Q: The target is the molybdopterin synthase sulfur carrier subunit from Alphaproteobacteria.

Target sequence: MKITLKFYSSLSDFLPDDAKKNVGEMDFADNASAQDVVNRLGIAMKMVHLTLVNGVYVAPSDLAAQALKEGDTLAMWPPLAGG

Starting binder: EKYFSAKEALKFIEEVAKESEELKKVYEKALKEAEEYPSMTEAEKANFIIDHLKHFMAKKGVVVEKKEIVSKNGKVSKNGILKLLKQ

Structure prediction before any mutation:
């Protein structure tokens, strides 16, 4: 399945080389979770602050339970600067 | 208990934040940061701005959990916003 990734600020460094600014796409195994995306891309959990799937908030503790579907958008922000 | 769409929540937050120069500055900074990303949707912007305001209020000793503000279906609680900002 193909997932749209919208990674903000420093998280955009984890996007594939053909991404446009903070938006990229990647293929994942069917029924992959939001946690599976984070793990595959090597994103440390300390860098995961705000997560939305199709605009709906997902707490960091719920990423593993959040199954993704074809065409879903996963948006992620790192912790706020100065925090 | 009243719930807002993302668009309604953004408008309400702006109205409440204008009552305090401190909150207005935090809101405007967050909005300016959001404007750097043309692809940011209303839902993304609302959640982002709420997190900026949560962070600021936490420094003042006011802690409101995200689940008190944003519901499981992405709607935003009016009372949650007021609990956060009217302290």

A: All structures and binding effects here are computed rather than measured, so they may be mistaken.

Q: How do the binder edits M40→W and N47→W affect predicted binding?

A: Negatively, so the starting design remains the incumbent. In a binder loop, W40 rests against the target's Y8 and W77, as methionine does. On helix 3, W47 keeps asparagine's contacts with target L50 and L52 and also reaches Y57. Elsewhere, binder D51 gains packing against target H49, but binder Y37 loses its hydrogen bond to the backbone of target S9. That loss may contribute, though neither edit can be singled out.

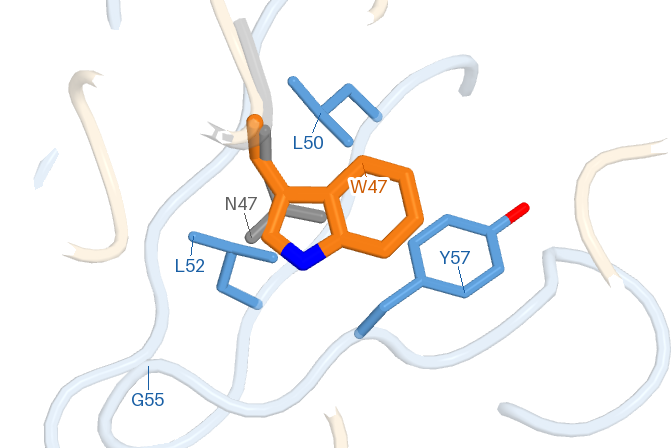
N47→W, with the old side chain gray, the new one orange, and target L50, L52, G55 and Y57 blue. In every panel, a dashed line is a polar contact in that particular model; only those that persist from model to model count as bonds in the text.

Q: After M40→E and H55→Y, does the binder hold the target more or less avidly?

A: Far less avidly, by prediction. In the incumbent, M40 lies against target Y8 and W77, and H55 on helix 3 meets target L80. The variant cannot be placed reliably, so its contacts are unknown. Putting a charge against those aromatic rings is one plausible cost.

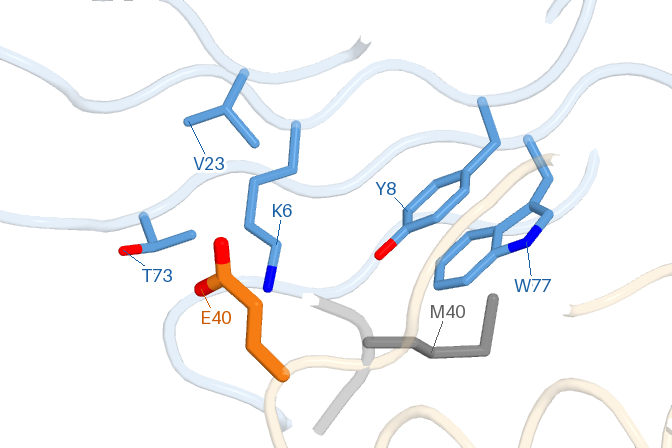
M40→E overlaid on the incumbent's pose, near target K6, Y8 and W77.

Q: Are E44→Y and N47→F likely to strengthen binding?

A: No, they are predicted to weaken it greatly, and no dependable pose emerges. E44, on helix 3, sits against target K6, L52, A75 and W77, forming a salt bridge with K6 and a hydrogen bond to Y8. Tyrosine cannot supply that negative charge, although the edit at 47 may also hurt.

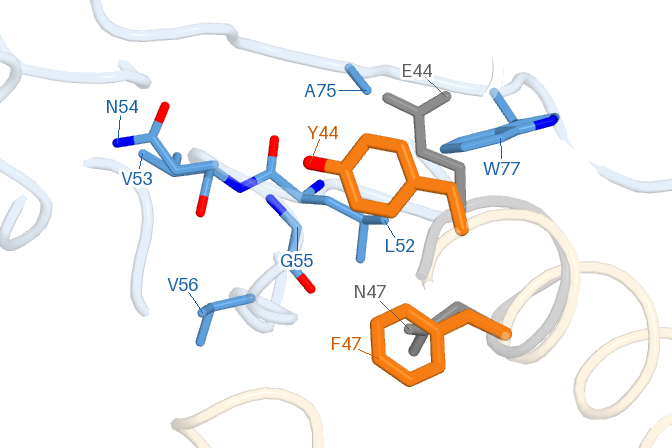
E44→Y and N47→F overlaid on the incumbent's pose, near target L52, G55, A75 and W77.

Q: What is the effect of N47→Y alone?

A: Strongly negative in the prediction. Tyrosine touches the same target leucines, L50 and L52, while binder E44 loses contact with target A75. The ring may disturb how the neighbouring helical turn sits, but the contact change is small for so large a drop.

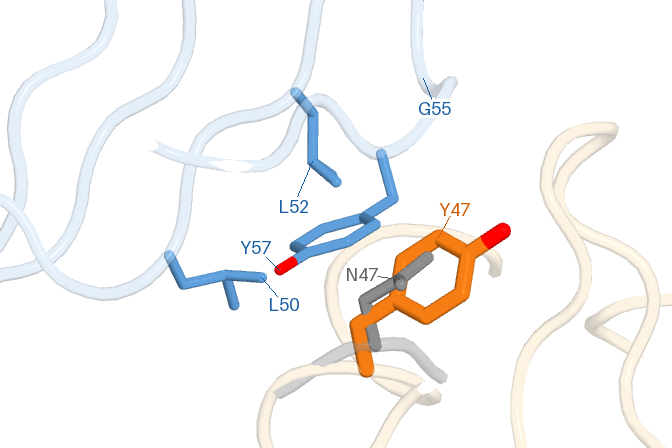
N47→Y beside target L50, L52, G55 and Y57.

Q: Does Y37→F make binding tighter or looser?

A: Much looser, as computed, with no trustworthy placement. The binder's loop residue Y37 nestles against target Y8, K21 and N22 and hydrogen-bonds to the S9 backbone. Phenylalanine lacks only the hydroxyl, which suggests that this polar tip matters.

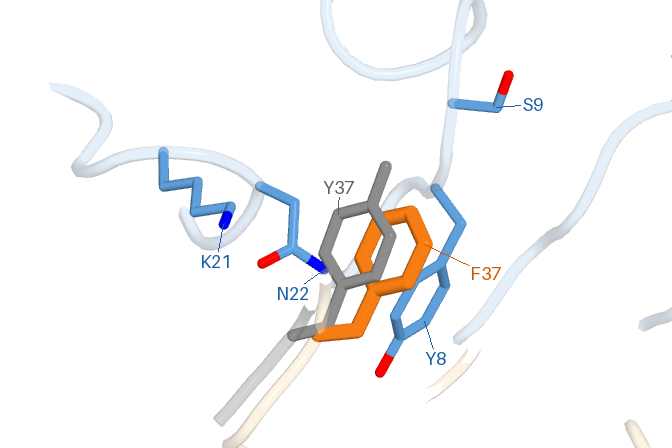
Y37→F overlaid on the incumbent's pose, among target Y8, S9, K21 and N22.

Q: Is K54→M likely to strengthen binding?

A: Yes, that is the prediction, and this variant becomes the incumbent. Neither lysine nor methionine at this helix 3 position makes lasting contact with the target. Nearby, binder D51 gains packing against target H49, so the benefit may be indirect.

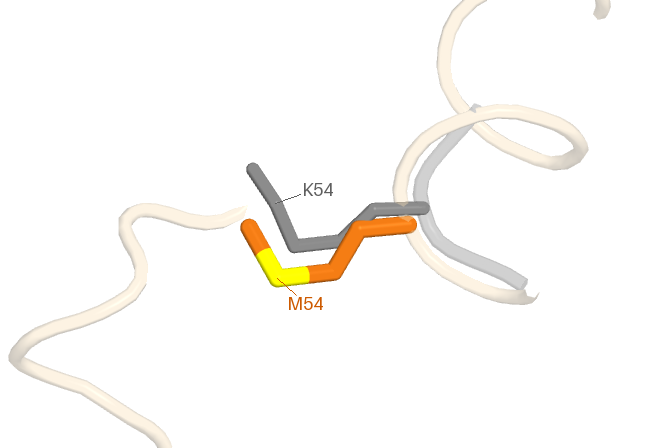
K54→M, with no target residue close enough to be drawn.

Q: With M54 carried forward, what do S39→L and E44→I do?

A: Their predicted effect is strongly negative, and the pose is uncertain. In the incumbent, loop residue S39 hydrogen-bonds to target N22 and, through its backbone, to target K6. Leucine removes its hydroxyl, while isoleucine removes the carboxylate that E44 offers target K6 and Y8. Either loss could matter.

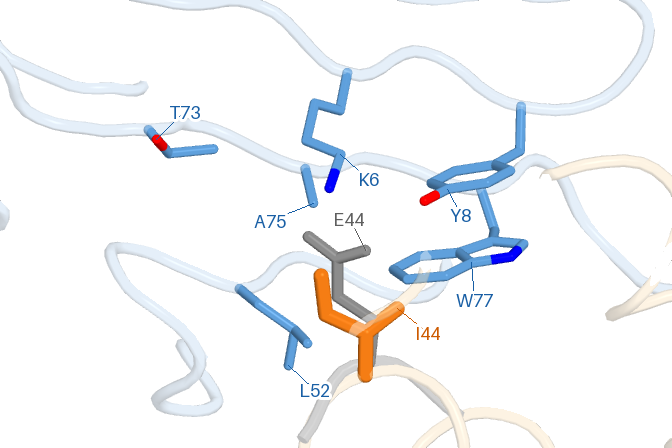
E44→I overlaid on the incumbent's pose, near target K6, Y8, L52 and W77.

Q: After Y37→W and N47→F, is binding more or less avid?

A: Far less avid, as modelled. W37 touches target Y8, S9 and N22, but lacks tyrosine's contact with K21 and its hydrogen bond to S9. F47 stays against target L50 and L52. Binder V70 picks up target Y57, while binder A43 loses target G55. The larger side chains may shift the fit.

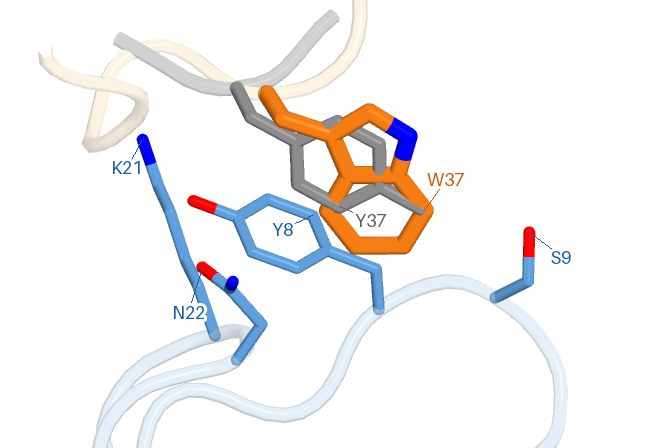
Y37→W among target Y8, S9, K21 and N22.

Q: Should E44→M and K72→M strengthen binding?

A: No, much weaker binding is expected, with no reliable arrangement of the complex. The binder's loop residue K72 only grazes target V56. Losing the E44 salt bridge and hydrogen bond seems the likelier cause, though this pair does not isolate it.

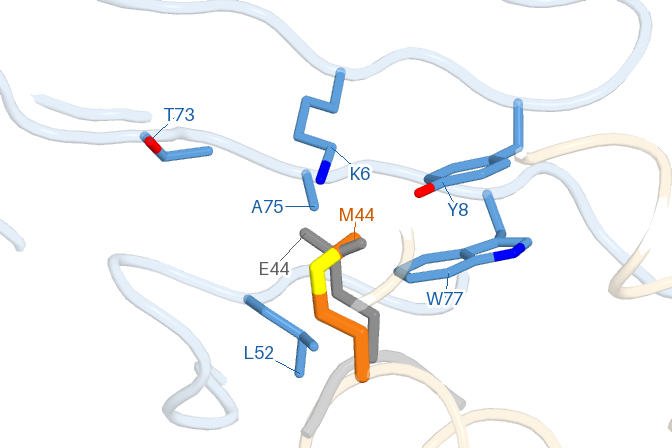
E44→M overlaid on the incumbent's pose, near target K6, Y8, A75 and W77.

Q: Briefly, what is the effect of P38→L and N73→K?

A: Strongly negative, by prediction. Both lie in binder loops. L38 loses proline's faint contact with target K21, and K73 skims target V56 as asparagine does. Binder S39 also loses its bond to target N22, and binder E44 its packing against target K6 and A75. Proline's rigidity may help shape the loop, but that is an inference.

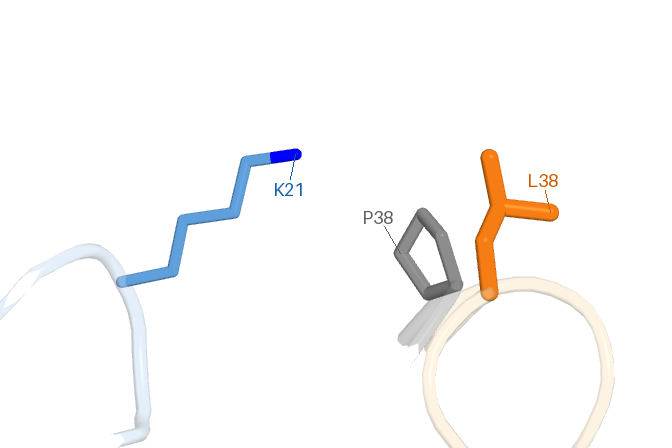
P38→L beside target K21.

Q: Do Y37→D and G74→F tighten or loosen the binder's hold?

A: They are predicted to loosen it greatly, leaving the pose unresolved. Aspartate lacks the ring that Y37 lays against target Y8, K21 and N22. Binder G74 only brushes target V56, but its loop may need glycine's flexibility.

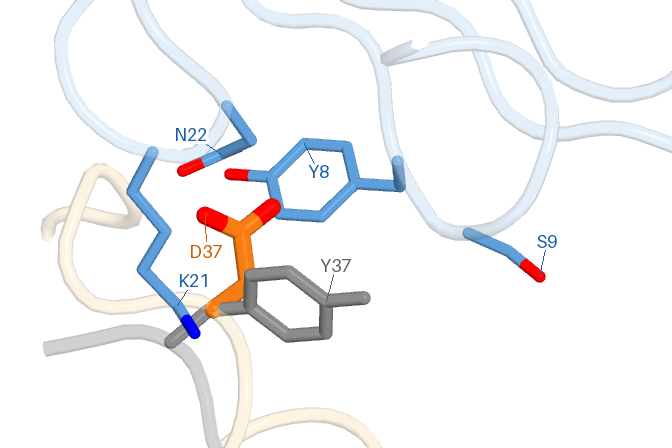
Y37→D overlaid on the incumbent's pose, among target Y8, S9, K21 and N22.

Q: Are S39→A and M40→E likely to help binding?

A: No, computed binding is far weaker, and the new contacts cannot be read reliably. Alanine drops the serine hydroxyl near target N22, and glutamate puts a charge where methionine meets target Y8 and W77. Both variants containing E40 fare poorly, though each carries another edit.

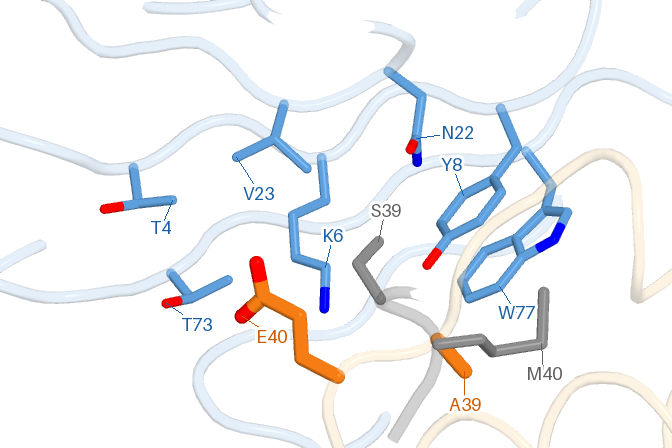
S39→A and M40→E overlaid on the incumbent's pose, near target K6, Y8, N22 and W77.

Q: What is the predicted effect of F48→Y and N73→H?

A: Neutral, so the incumbent stays. On helix 3, Y48 leans on target W77 as phenylalanine does, and H73 remains at the fringe of target V56. Binder V70 gains target Y57, while binder S39 loses its bond to target N22, so that bond looks dispensable.

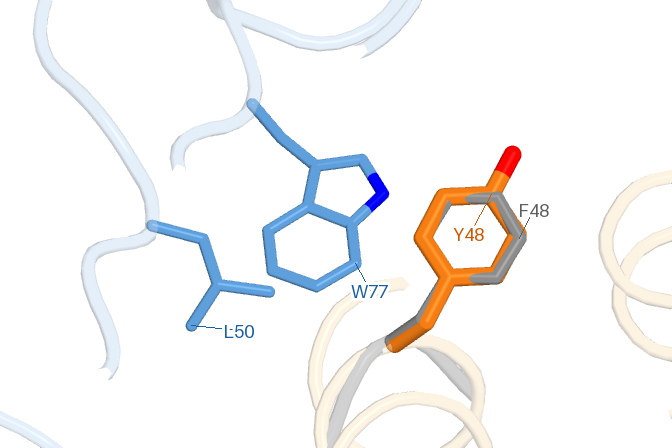
F48→Y beside target L50 and W77.

Q: With M54 in place, does N47→Y make binding more or less avid?

A: Far less avid, the prediction says. Tyrosine keeps target L50 and L52 and adds Y57, which binder V70 also reaches. However, binder E44 loses packing against target K6. In both backgrounds this edit costs E44 some packing, which may outweigh any added contact.

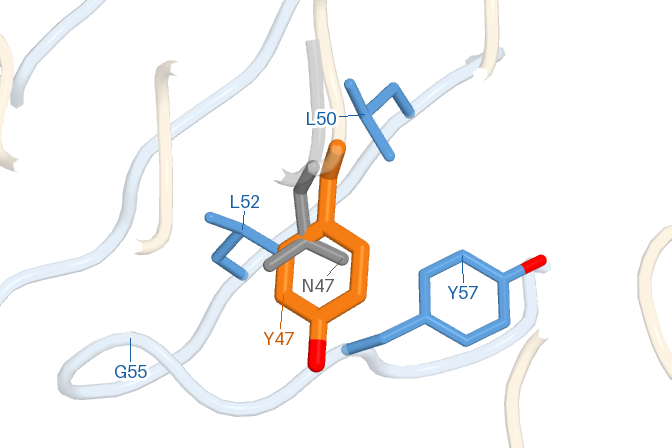
N47→Y near target L50, L52, G55 and Y57.

Q: Are F48→S and K66→F likely to strengthen binding?

A: Yes, stronger binding is predicted, and both edits enter the incumbent. S48 still touches target W77 despite its size. In a binder loop, F66 keeps lysine's contact with target Y57 and adds L50, a patch that plausibly suits a nonpolar side chain. Binder V70 also meets target Y57, and binder H55 hydrogen-bonds to the backbone of target A81. The bonds from binder Y37 and S39 to target S9 and N22 disappear, so the S9 bond alone cannot explain the preference for Y37. Neither edit can take sole credit.

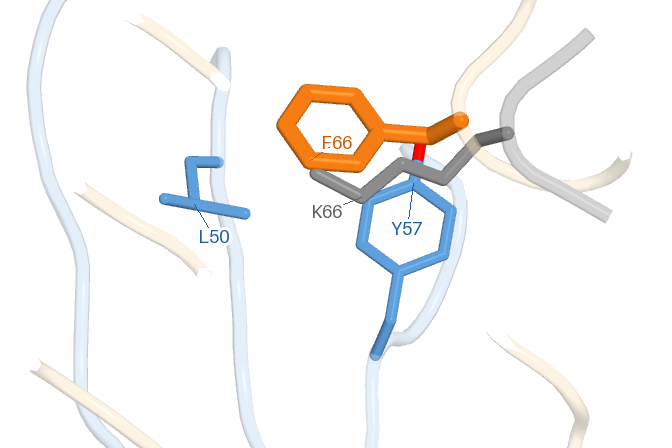
K66→F beside target L50 and Y57.

Q: What effect do E44→H and F66→E have?

A: A strongly negative one, as computed, with no settled pose. Histidine cannot replace glutamate's charge pairing with target K6, and E66 brings a charge to where phenylalanine covers target L50 and Y57. Both could contribute.

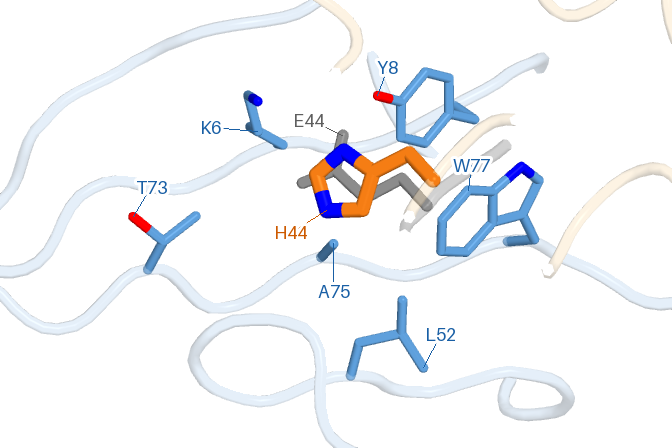
E44→H overlaid on the incumbent's pose, near target K6, Y8, L52 and W77.

Q: After M40→V and H52→F, is binding tighter or looser?

A: Much looser, by prediction, and the binder's position is unclear. In the incumbent, M40 touches target Y8, and H52 on helix 3 touches target L80. Short, branched valine may not reach as methionine does, or phenylalanine may fit poorly in histidine's place.

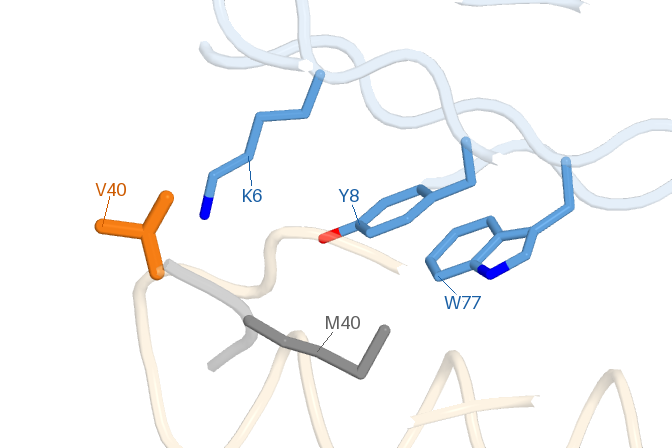
M40→V overlaid on the incumbent's pose, near target K6, Y8 and W77.

Q: Are A6→P and F66→M likely to strengthen binding?

A: Yes, predicted binding improves, and both edits are kept. Position 6, in binder helix 1, has no persistent target contact before or after. M66 retains target Y57 but gives up L50, which binder D51 now touches. Binder Y37 regains its bond to target S9, while binder H55 loses its bond to target A81. These exchanges do not reveal which edit helps.

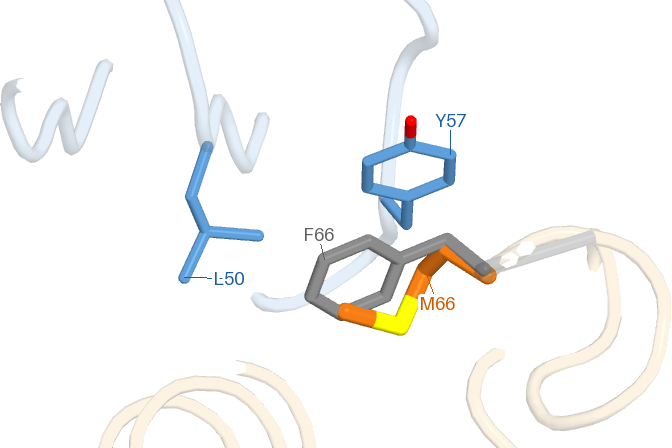
F66→M beside target L50 and Y57.

Q: Which design is best overall?

A: This last incumbent, carrying A6→P, F48→S, K54→M and K66→M. It is predicted to bind far better than the start, with a confidently modelled interface.

Final sequence: EKYFSPKEALKFIEEVAKESEELKKVYEKALKEAEEYPSMTEAEKANSIIDHLMHFMAKKGVVVEMKEIVSKNGKVSKNGILKLLKQ

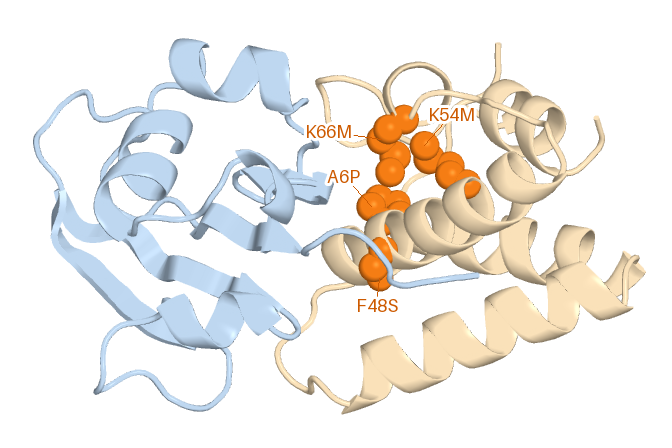
The whole final complex, with the target pale blue, the binder pale orange, and side chains that differ from the start as orange spheres.

Q: What does this target want from a binder?

A: The predictions favor keeping the central contacts: glutamate at binder 44 for target K6 and Y8, tyrosine at 37 against target Y8, K21 and N22, and a compact asparagine at 47 over target L50 and L52. Flexible, nonpolar methionine at 40 appears to suit target Y8 and W77. Single edits support the choices at 37 and 47, whereas the case for 40 and 44 rests on paired edits.

Around that centre, binder D51 hydrogen-bonds to target H49, and binder H52 and H55 rest on target L80. The favored designs have a nonpolar residue at 66 against target Y57 and methionine at 54, and they need no ring at 48. The predictions argue against aromatics at 47, a negative charge at 40, and replacing Y37 or E44.